# Fitting a minibinder to the strands of a DUF190 protein

A binding site built largely from β-strands poses a chemical problem. It offers backbone groups that need precisely aligned hydrogen-bond partners, along with a mixture of greasy and charged side chains. A binder has to cover the first kind without stranding the second away from water. Here the target was a DUF190 domain-containing protein from Candidatus Altarchaeales, possibly a single domain of it, and the binder had 78 residues.

Target sequence: MEINSKETGTLIAFKLKKEVKSTERTRFFRKLYGCTDKSYYGKYTYKRKGILDDISHRVLIRAVIIVREEDAKELIDFLSDKAEVYVRKVILEEEDNAISEQKE

Starting binder: MEEEDFVEIPMSPEEFERRLKQKGIDVKLHPVRLEDGSILYVFEIDEDDSFPLARVENEDEPRLVFPSSSKSLLELLQ

Predicted complex (target, then binder):
């Protein structure tokens, strides 16, 4: 285990399985990233939180996300239902400072 | 069988990027340092749902190690 000069996180990459249909794919990403609903009985707009809205994270690309090690299990469990998941422990960089500093 | 979940090729990330671009595939590389000091390249591809991860094994003789789910991307290179 290294000392305090570097901090680690978890990189999680995923790919939806071929069997996942487009409607399930849309629902999956809405649950992951959240969405904005509208056309709700008139003029109301509703924001729905995704799993990532409650987790400190950084998105590298749409299917590759870096989180704190303590949050990784929850995210992996969600992803594994519909996706193949690749997990690696990474060294956090300056772009990841928000992840490490929000540990409160 | 399930004995391997990875595909390896003896190729540098730069050569892989060059070959994809020759096929008309626009790609960007995002390097990430693993805790063991090695570099994982995340390939951002302008196709839907790319899952282009490649770990570089041994920087002196680079081999790209992909999850098996990325195997179809490798087929674009022949």
């Amino acid at each position: 285990m290294e000392i305090n000069s570097k901090e680690t996180g978890t990189l999680i990459a995923f790919k939806l399985k071929k069997e996942v249909k487009s409607t399930e794919r849309t629902r999956f990403f809405r649950k992951l990233y959240g969405c904005t609903d509208k056309s709700y009985y008139g003029k109301y707009t509703y924001k729905r939180k995704g799993i990532l809205d409650d987790i400190s994270h950084r998105v590298l690309i749409r299917a590759v996300i870096i989180v704190r090690e303590e949050d990784a299990k929850e995210l992996i469990d969600f992803l594994s239902d519909k996706a193949e998941v690749y997990v690696r422990k990474v060294i956090l960089e300056e772009e990841d400072n928000a992840i490490s500093e929000q540990k409160e | 069988m399930e004995e391997e979940d990875f595909v390896e090729i003896p190729m540098s990330p730069e050569e892989f990027e060059r070959r994809l671009k020759q096929k008309g595939i626009d790609v960007k590389l995002h390097p990430v340092r693993l805790e063991d000091g090695s570099i994982l390249y995340v390939f951002e591809i302008d196709e839907d749902d790319s899952f282009p991860l490649a770990r570089v094994e041994n920087e002196d003789e680079p081999r790209l190690v992909f999850p098996s789910s990325s195997k179809s991307l490798l087929e674009l290179l022949q």

All structures and binding outcomes here were predictions, with no measured affinities behind them. Each design was made from the current lead, initially the starting binder, and compared with it. Edited residues always belong to the binder, and the partners they touch belong to the target.

## E35I/S50T/P67F

Glu35 formed a backbone hydrogen bond and a salt bridge with target Lys89. Ser50 grazed Ile61 and Ala63, and Pro67 had no steady partner. The design ranked level with the current lead and was set aside. Ile35 kept the backbone bond and packed on Thr8, Lys89 and Val90, while Phe67 reached Tyr86. New packing may have offset the missing salt bridge.

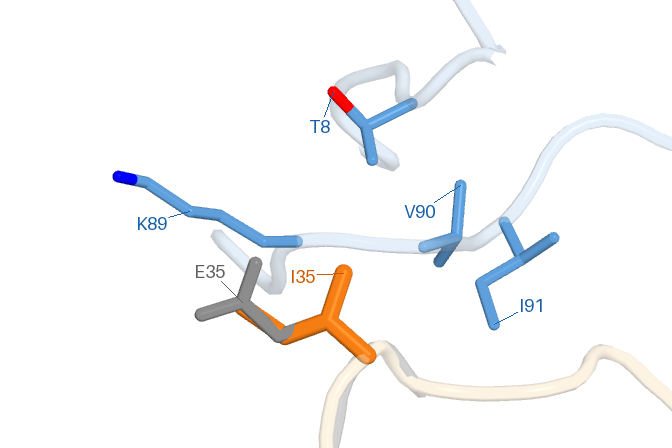
E35I near target Thr8, Lys89, Val90 and Ile91, with the old side chain gray, the new one orange and target residues blue. Each close-up shows one of several predicted models, with close polar atoms joined by dashes; the text goes by what most predictions agree on, which may be fewer bonds.

## D49G/R55Q/S69Q

Asp49 paired with target Arg25 and Arg62, Arg55 sat near the like-charged Arg88, and Ser69 brushed Lys15. The ranking hardly moved, so the current lead stayed. Gly49 made a backbone hydrogen bond to Lys15, and Gln55 hydrogen-bonded to Arg88. These bonds and the relief of repulsion perhaps balanced the lost salt bridges.

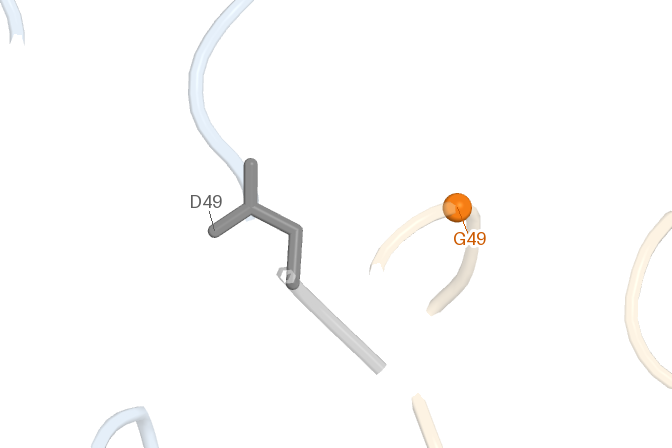
D49G, with the old binder laid onto the new pose and no target residue close enough to draw.

## F43L/D49E/F51L

Phe43 barely reached target Ile61, Asp49 held its arginine pair, and Phe51 lay on Ala13, Phe14 and Lys15. These edits were expected to reduce affinity and were dropped. Leu51 had no steady contact, and Glu49 only grazed Arg62. Losing the ring's broad surface was a plausible cause, although the salt bridges vanished too.

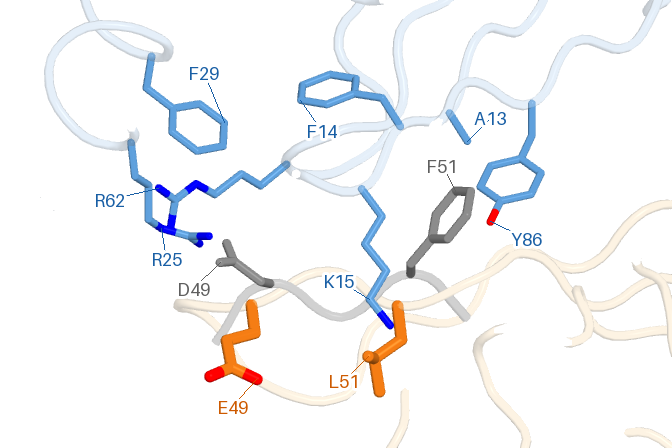
F51L and D49E, with target Ala13, Phe14, Lys15, Arg25 and Arg62.

## M1G/L29I/S68F

None of Met1, Leu29 and Ser68 touched the target steadily. This design ranked higher and became the current lead. Gly1 and Ile29 still made no steady contact, but Phe68 spread across target Ala13, Phe14, Lys15, Glu84, Val85 and Tyr86. A ring bridging two strands can bury considerable surface, making it the likeliest contributor, though it was not tested alone.

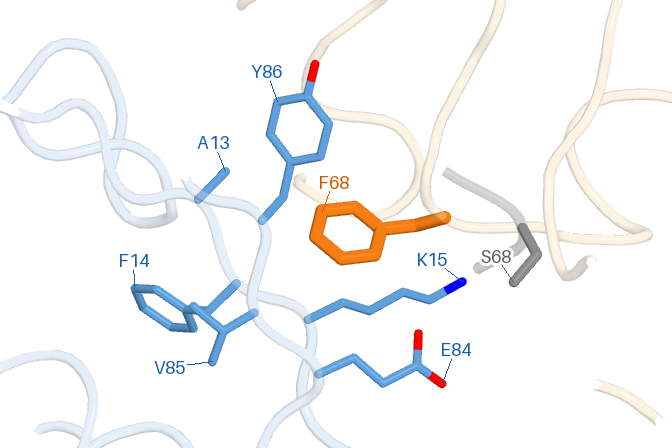
S68F beside target Ala13, Phe14, Lys15, Glu84, Val85 and Tyr86.

## V32I/S50V/F68L

Val32 packed on target Leu11 and Val90, Ser50 skimmed Lys15, and Phe68 covered its two-strand patch. The design ranked lower and was discarded. Ile32 added Leu60, but Leu68 had no steady contact, and binder Ser69 lost its backbone hydrogen bond to Lys15. Hydrophobicity alone seemed insufficient at position 68.

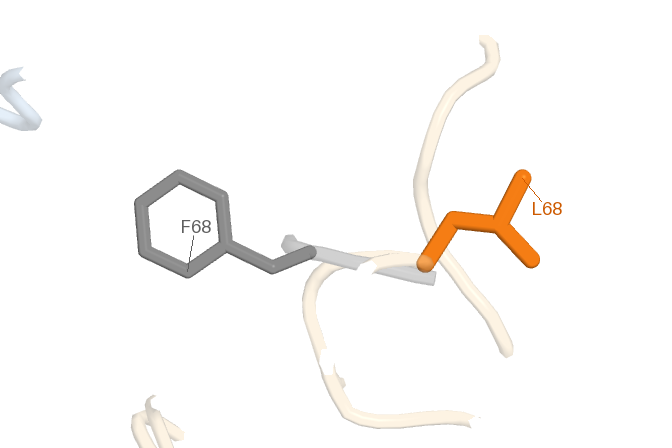
F68L, with the old binder overlaid on the new pose and no target residue near enough to show.

## V32F/L40Y/R55V

Val32 and Leu40 shared target Leu11, with Leu40 also on Tyr86, which Arg55 barely touched. A large reduction in affinity was expected, and the edits were rejected. Phe32 added Leu60 and Ile66, and Tyr40 hydrogen-bonded to Tyr86, yet binder Glu35 lost its backbone bond to Lys89. The bulky rings may have pried the paired strands apart.

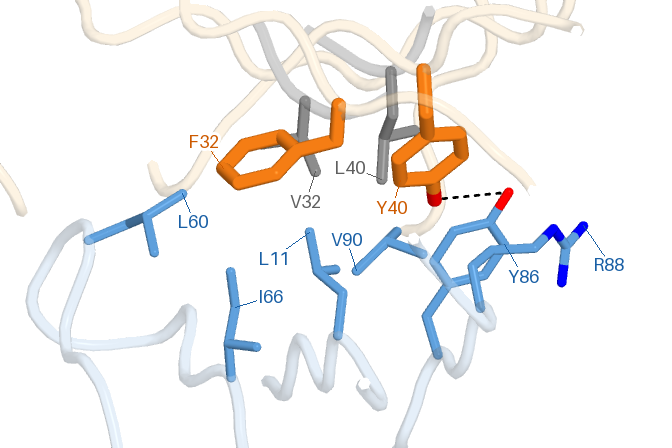
V32F and L40Y among target Leu11, Leu60, Ile66, Tyr86, Arg88 and Val90.

## R33K/L34E

Arg33 packed on target Ile91 and shared a backbone hydrogen bond with it, while Leu34 rested on Arg88. The pair ranked below the current lead and was not kept. Lys33 preserved its contacts, and Glu34 gained a salt bridge to Arg88. Partly burying a carboxylate may have cost more than the bridge returned, though Lys33 could also have contributed.

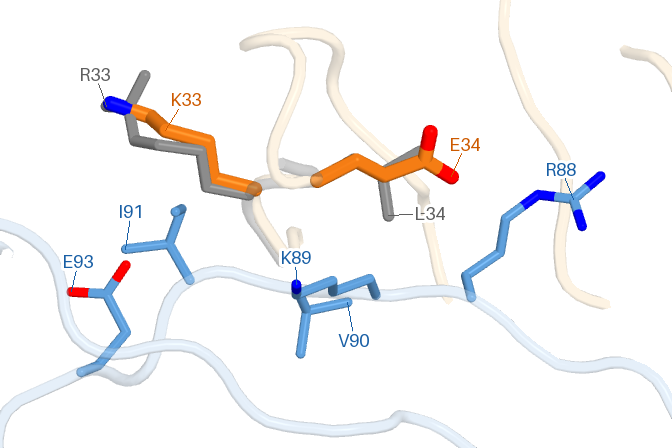
R33K and L34E along target Arg88, Lys89, Val90, Ile91 and Glu93.

## L34Y/P52L/L53Y

Leu34 lay against target Arg88, Pro52 grazed Ile61 and Val64, and Leu53 packed on Ala13, Val64 and Tyr86. The design fell far down the ranking and was abandoned. Tyr34 hydrogen-bonded to Arg88, but Tyr53 retained only Tyr86. The pose shifted, taking binder Leu40 off Leu11 and Tyr86, which suggested that the larger side chains did not fit.

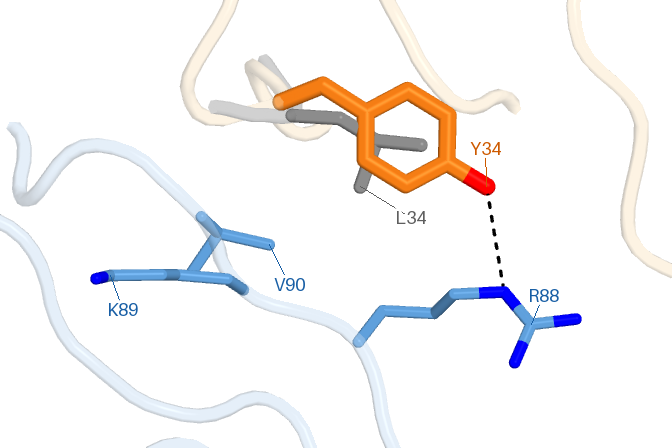
L34Y beside target Arg88, Lys89 and Val90.

## L34F/E47D/R55A

Leu34 contacted target Arg88, whereas Glu47 and Arg55 only brushed Arg62 and Tyr86, respectively. Expected affinity dropped sharply, leaving the current lead in place. Phe34 packed on Arg88 and Val90, but binder Glu35 again lost its backbone bond, and binder Leu40 and Leu53 left Tyr86. A ring at position 34 may have disturbed strand pairing, although trimming Arg55 was another candidate.

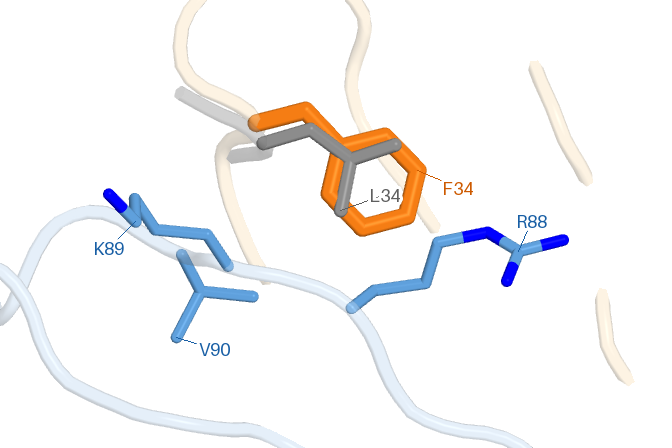
L34F against target Arg88, Lys89 and Val90.

## E44L/L53P/S70A

Glu44 packed on target Ile61, Leu53 sat on Ala13, Val64 and Tyr86, and Ser70 skimmed Lys15. This combination ranked much lower and went no further. Leu44 kept Ile61, Pro53 lost Val64, and binder Ser69 lost its bond to Lys15. Proline lacks an amide hydrogen and restricts the backbone, so it probably distorted the binder's strand.

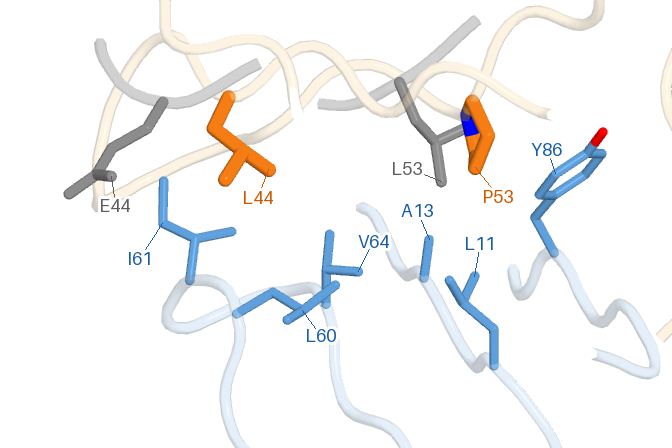
L53P and E44L, with target Ala13, Ile61, Val64 and Tyr86.

## L34I/F43M/P67M

Leu34 packed on target Arg88 and Pro67 on Tyr86, while Phe43 barely met Ile61. The edits were expected to reduce affinity and were not retained. Ile34 still touched Arg88, but Met67 only grazed Tyr86, and binder Phe68 slipped off Glu84 and Val85. Proline's rigidity may have helped position the neighboring ring.

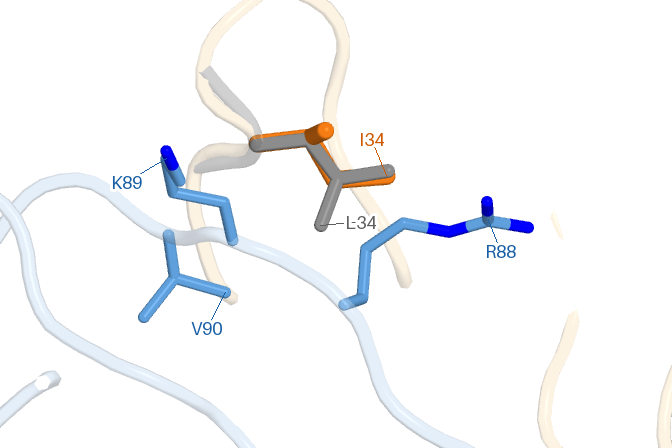
L34I near target Arg88, Lys89 and Val90.

## R33K/D49A/S50G

Arg33 held target Ile91, Asp49 paired with Arg62 and packed on Ala63, and Ser50 brushed Lys15. Ranking lower, this design also left the current lead standing. Lys33 and Gly50 kept the old contacts, whereas Ala49 had none. The lost charge pair might have mattered, but an earlier design had tolerated glycine at position 49, so the cause remained uncertain.

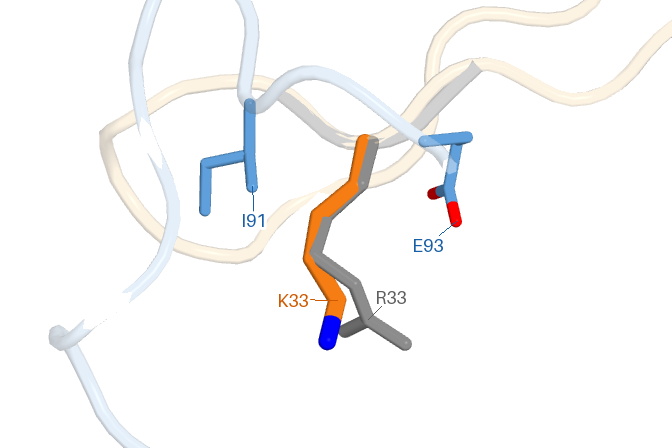
R33K beside target Ile91 and Glu93.

## R33Q/L34Y/F68I

Arg33 lay on target Ile91, Leu34 on Arg88 and Phe68 across its broad patch. The design ranked far lower and was dropped. Gln33 kept its contacts and Tyr34 hydrogen-bonded to Tyr86, but Ile68 reached only Ala13, Lys15 and Tyr86. Reduced coverage at position 68 and extra bulk at 34 could both have hurt.

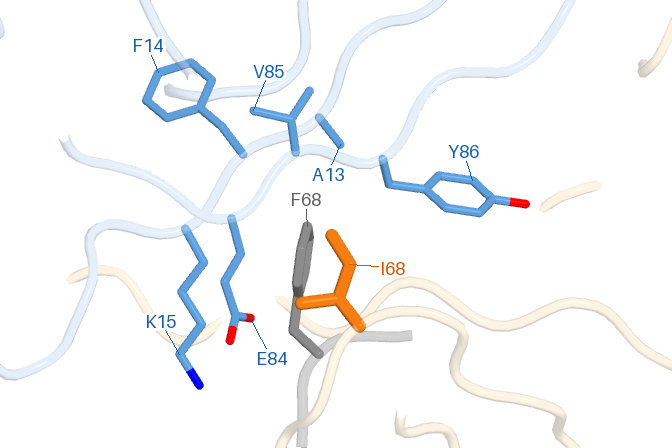
F68I with target Ala13, Phe14, Lys15, Glu84, Val85 and Tyr86.

## P52L/D60N

Pro52 lightly touched target Ile61 and Val64, and Asp60 had no steady partner. These edits were expected to enhance affinity, and the design became the current lead. Neither new side chain made steady contact. Elsewhere, binder His30 gained Ile61, Asp48 paired with Arg25 and Phe51 gained Ala13, while other contacts disappeared, including binder Glu35's salt bridge. The effect was probably indirect, perhaps because removing proline let the strand relax.

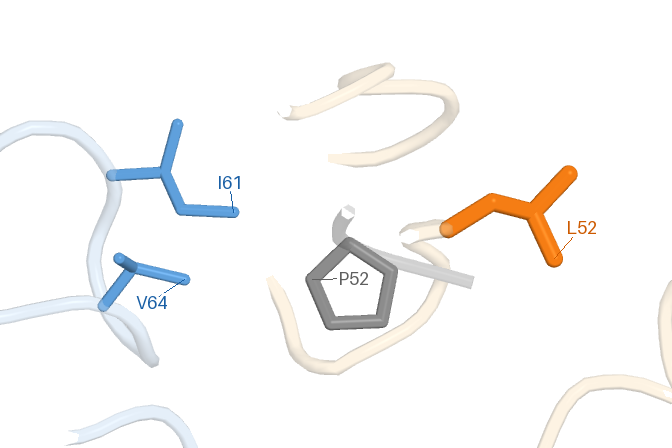
P52L near target Ile61 and Val64.

## E2N/D36E

Glu2 barely touched target Val85, and Asp36 had no steady contact. Expected affinity was essentially unchanged, so neither edit was carried forward. Asn2 and Glu36 had no steady partners. Binder Glu35 regained its salt bridge to Lys89 without evident benefit, suggesting that this pair counted for little.

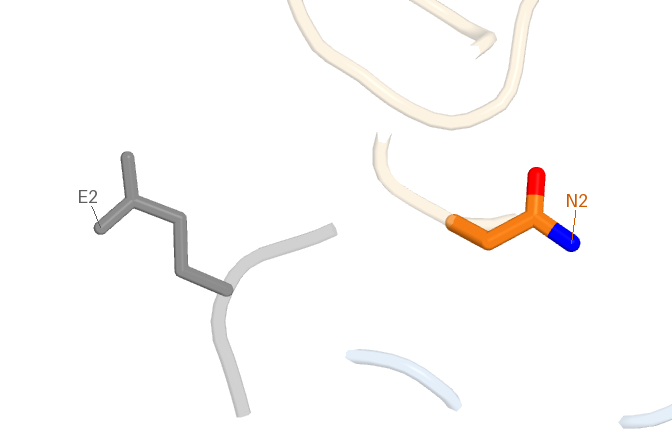
E2N, with the old binder superposed on the new pose and no target residue within drawing distance.

## E35K/E47N/S70E

Glu35 packed on target Lys89 and bonded to its backbone, while Glu47 and Ser70 lacked steady partners. The design ranked lower and was set aside. Lys35 kept the backbone bond and added Thr8, but binder Phe68 lost Phe14 and Val85, and Ser69 lost its bond to Lys15. Glu70 may have unsettled that loop, and placing lysine beside Lys89 may have added repulsion.

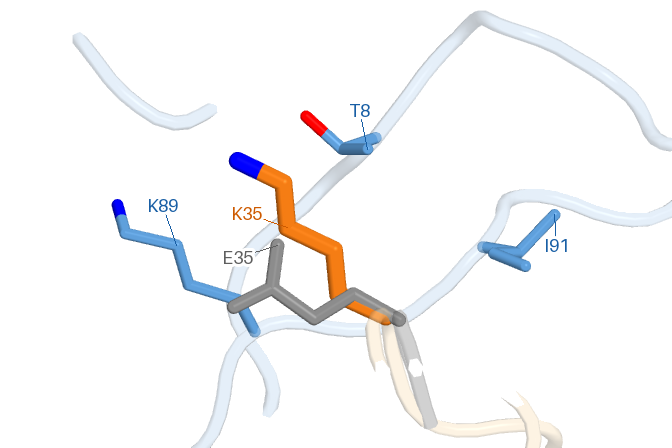
E35K alongside target Thr8, Lys89 and Ile91.

## D36E/S69A

Asp36 had no steady partner, whereas Ser69 hydrogen-bonded to target Glu84 and, through the backbone, to Lys15. Affinity was expected to fall, and the current lead was retained. Glu36 paired with Arg88, but Ala69 lost both bonds, and binder Phe51 lost its backbone bond to Lys15. Since D36E had appeared in a neutral design, the missing serine hydroxyl was the likelier cause.

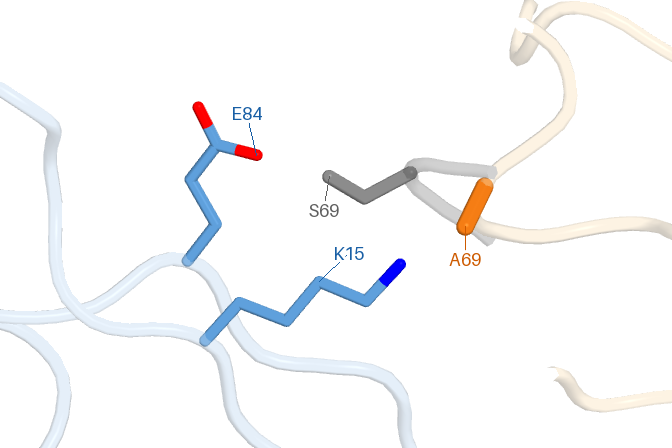
S69A near target Lys15 and Glu84.

## L34Y/E44W/D48S

Leu34 packed on target Arg88, Glu44 packed on Ile61, and Asp48 formed a salt bridge with Arg25. The design ranked far below the current lead and was rejected. Its placement on the target was too uncertain to interpret contacts, although every design containing Tyr34 had fared similarly.

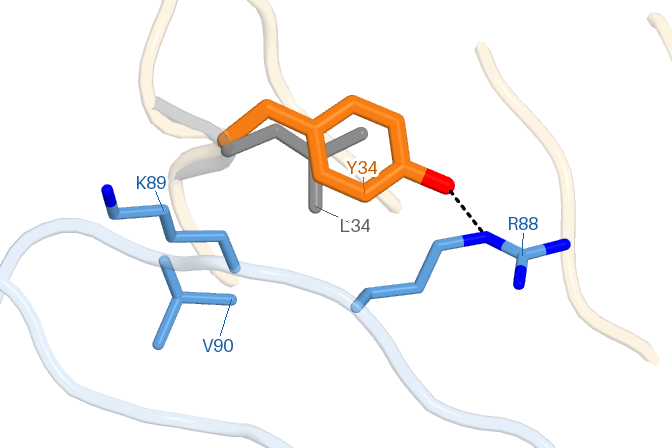
L34Y with target Arg88, Lys89 and Val90.

## R33Q/V42I

Arg33 held target Ile91, and Val42 packed on Ile61 and Val64. The ranking stayed about the same, as did the current lead. Gln33 preserved both packing and backbone bonding, while Ile42 kept only Val64. A positive charge therefore appeared dispensable at position 33.

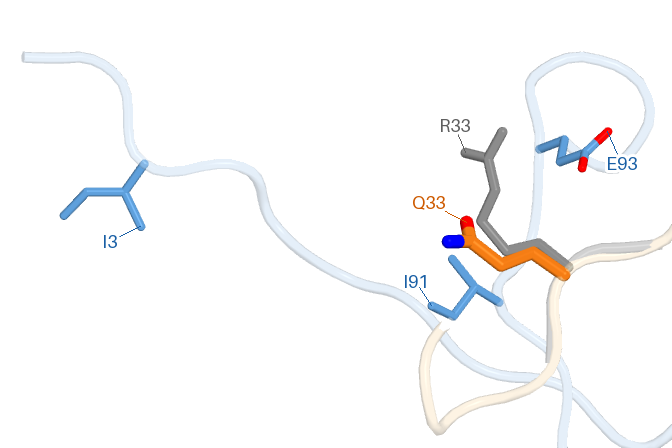
R33Q near target Ile3, Ile91 and Glu93.

## The final design

The best design carried M1G/L29I/S68F and P52L/D60N. It ranked far higher than the starting binder, and its interface was predicted with confidence.

Final binder: GEEEDFVEIPMSPEEFERRLKQKGIDVKIHPVRLEDGSILYVFEIDEDDSFLLARVENENEPRLVFPFSSKSLLELLQ

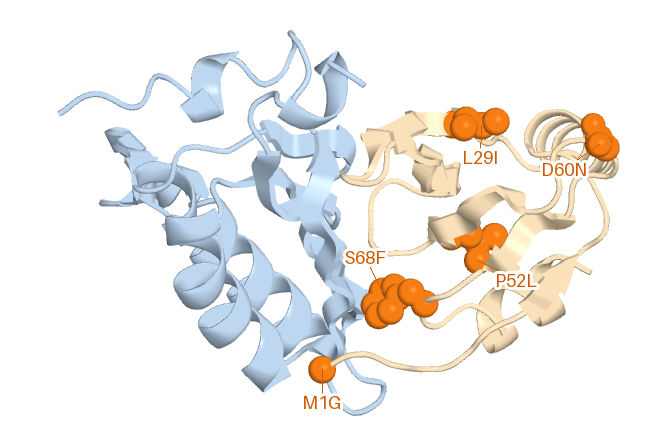
The whole final complex, with the target pale blue, the binder pale orange and side chains that differ from the start as orange spheres.

## What this target wants from a binder

The predictions favored aromatic cover over target Ala13, Phe14 and Lys15, supplied by binder Phe51 and Phe68, with the latter extending across Glu84, Val85 and Tyr86. Designs with aliphatic replacements at either position ranked lower. Beside Phe68, they favored keeping Pro67 against target Tyr86 and Ser69 bonded to Lys15 and Glu84.

They also favored backbone pairing from binder positions 33 and 35 to target Ile91 and Lys89, with some freedom in the side chains. Modest aliphatic residues suited the nearby packing: binder Val32 and Leu40 on target Leu11, Leu34 on Arg88, Val42 on Ile61 and Val64, and Leu53 on Tyr86. Every design that replaced Leu34 ranked lower, though always with other edits present.

Binder Asp48 and Asp49 complemented target Arg25, but extra salt bridges elsewhere did not reliably improve the ranking. The predictions argued against aromatic bulk at binder positions 32, 34, 40 and 53, against proline at 53, and against gaining side-chain contacts at the expense of backbone hydrogen bonds.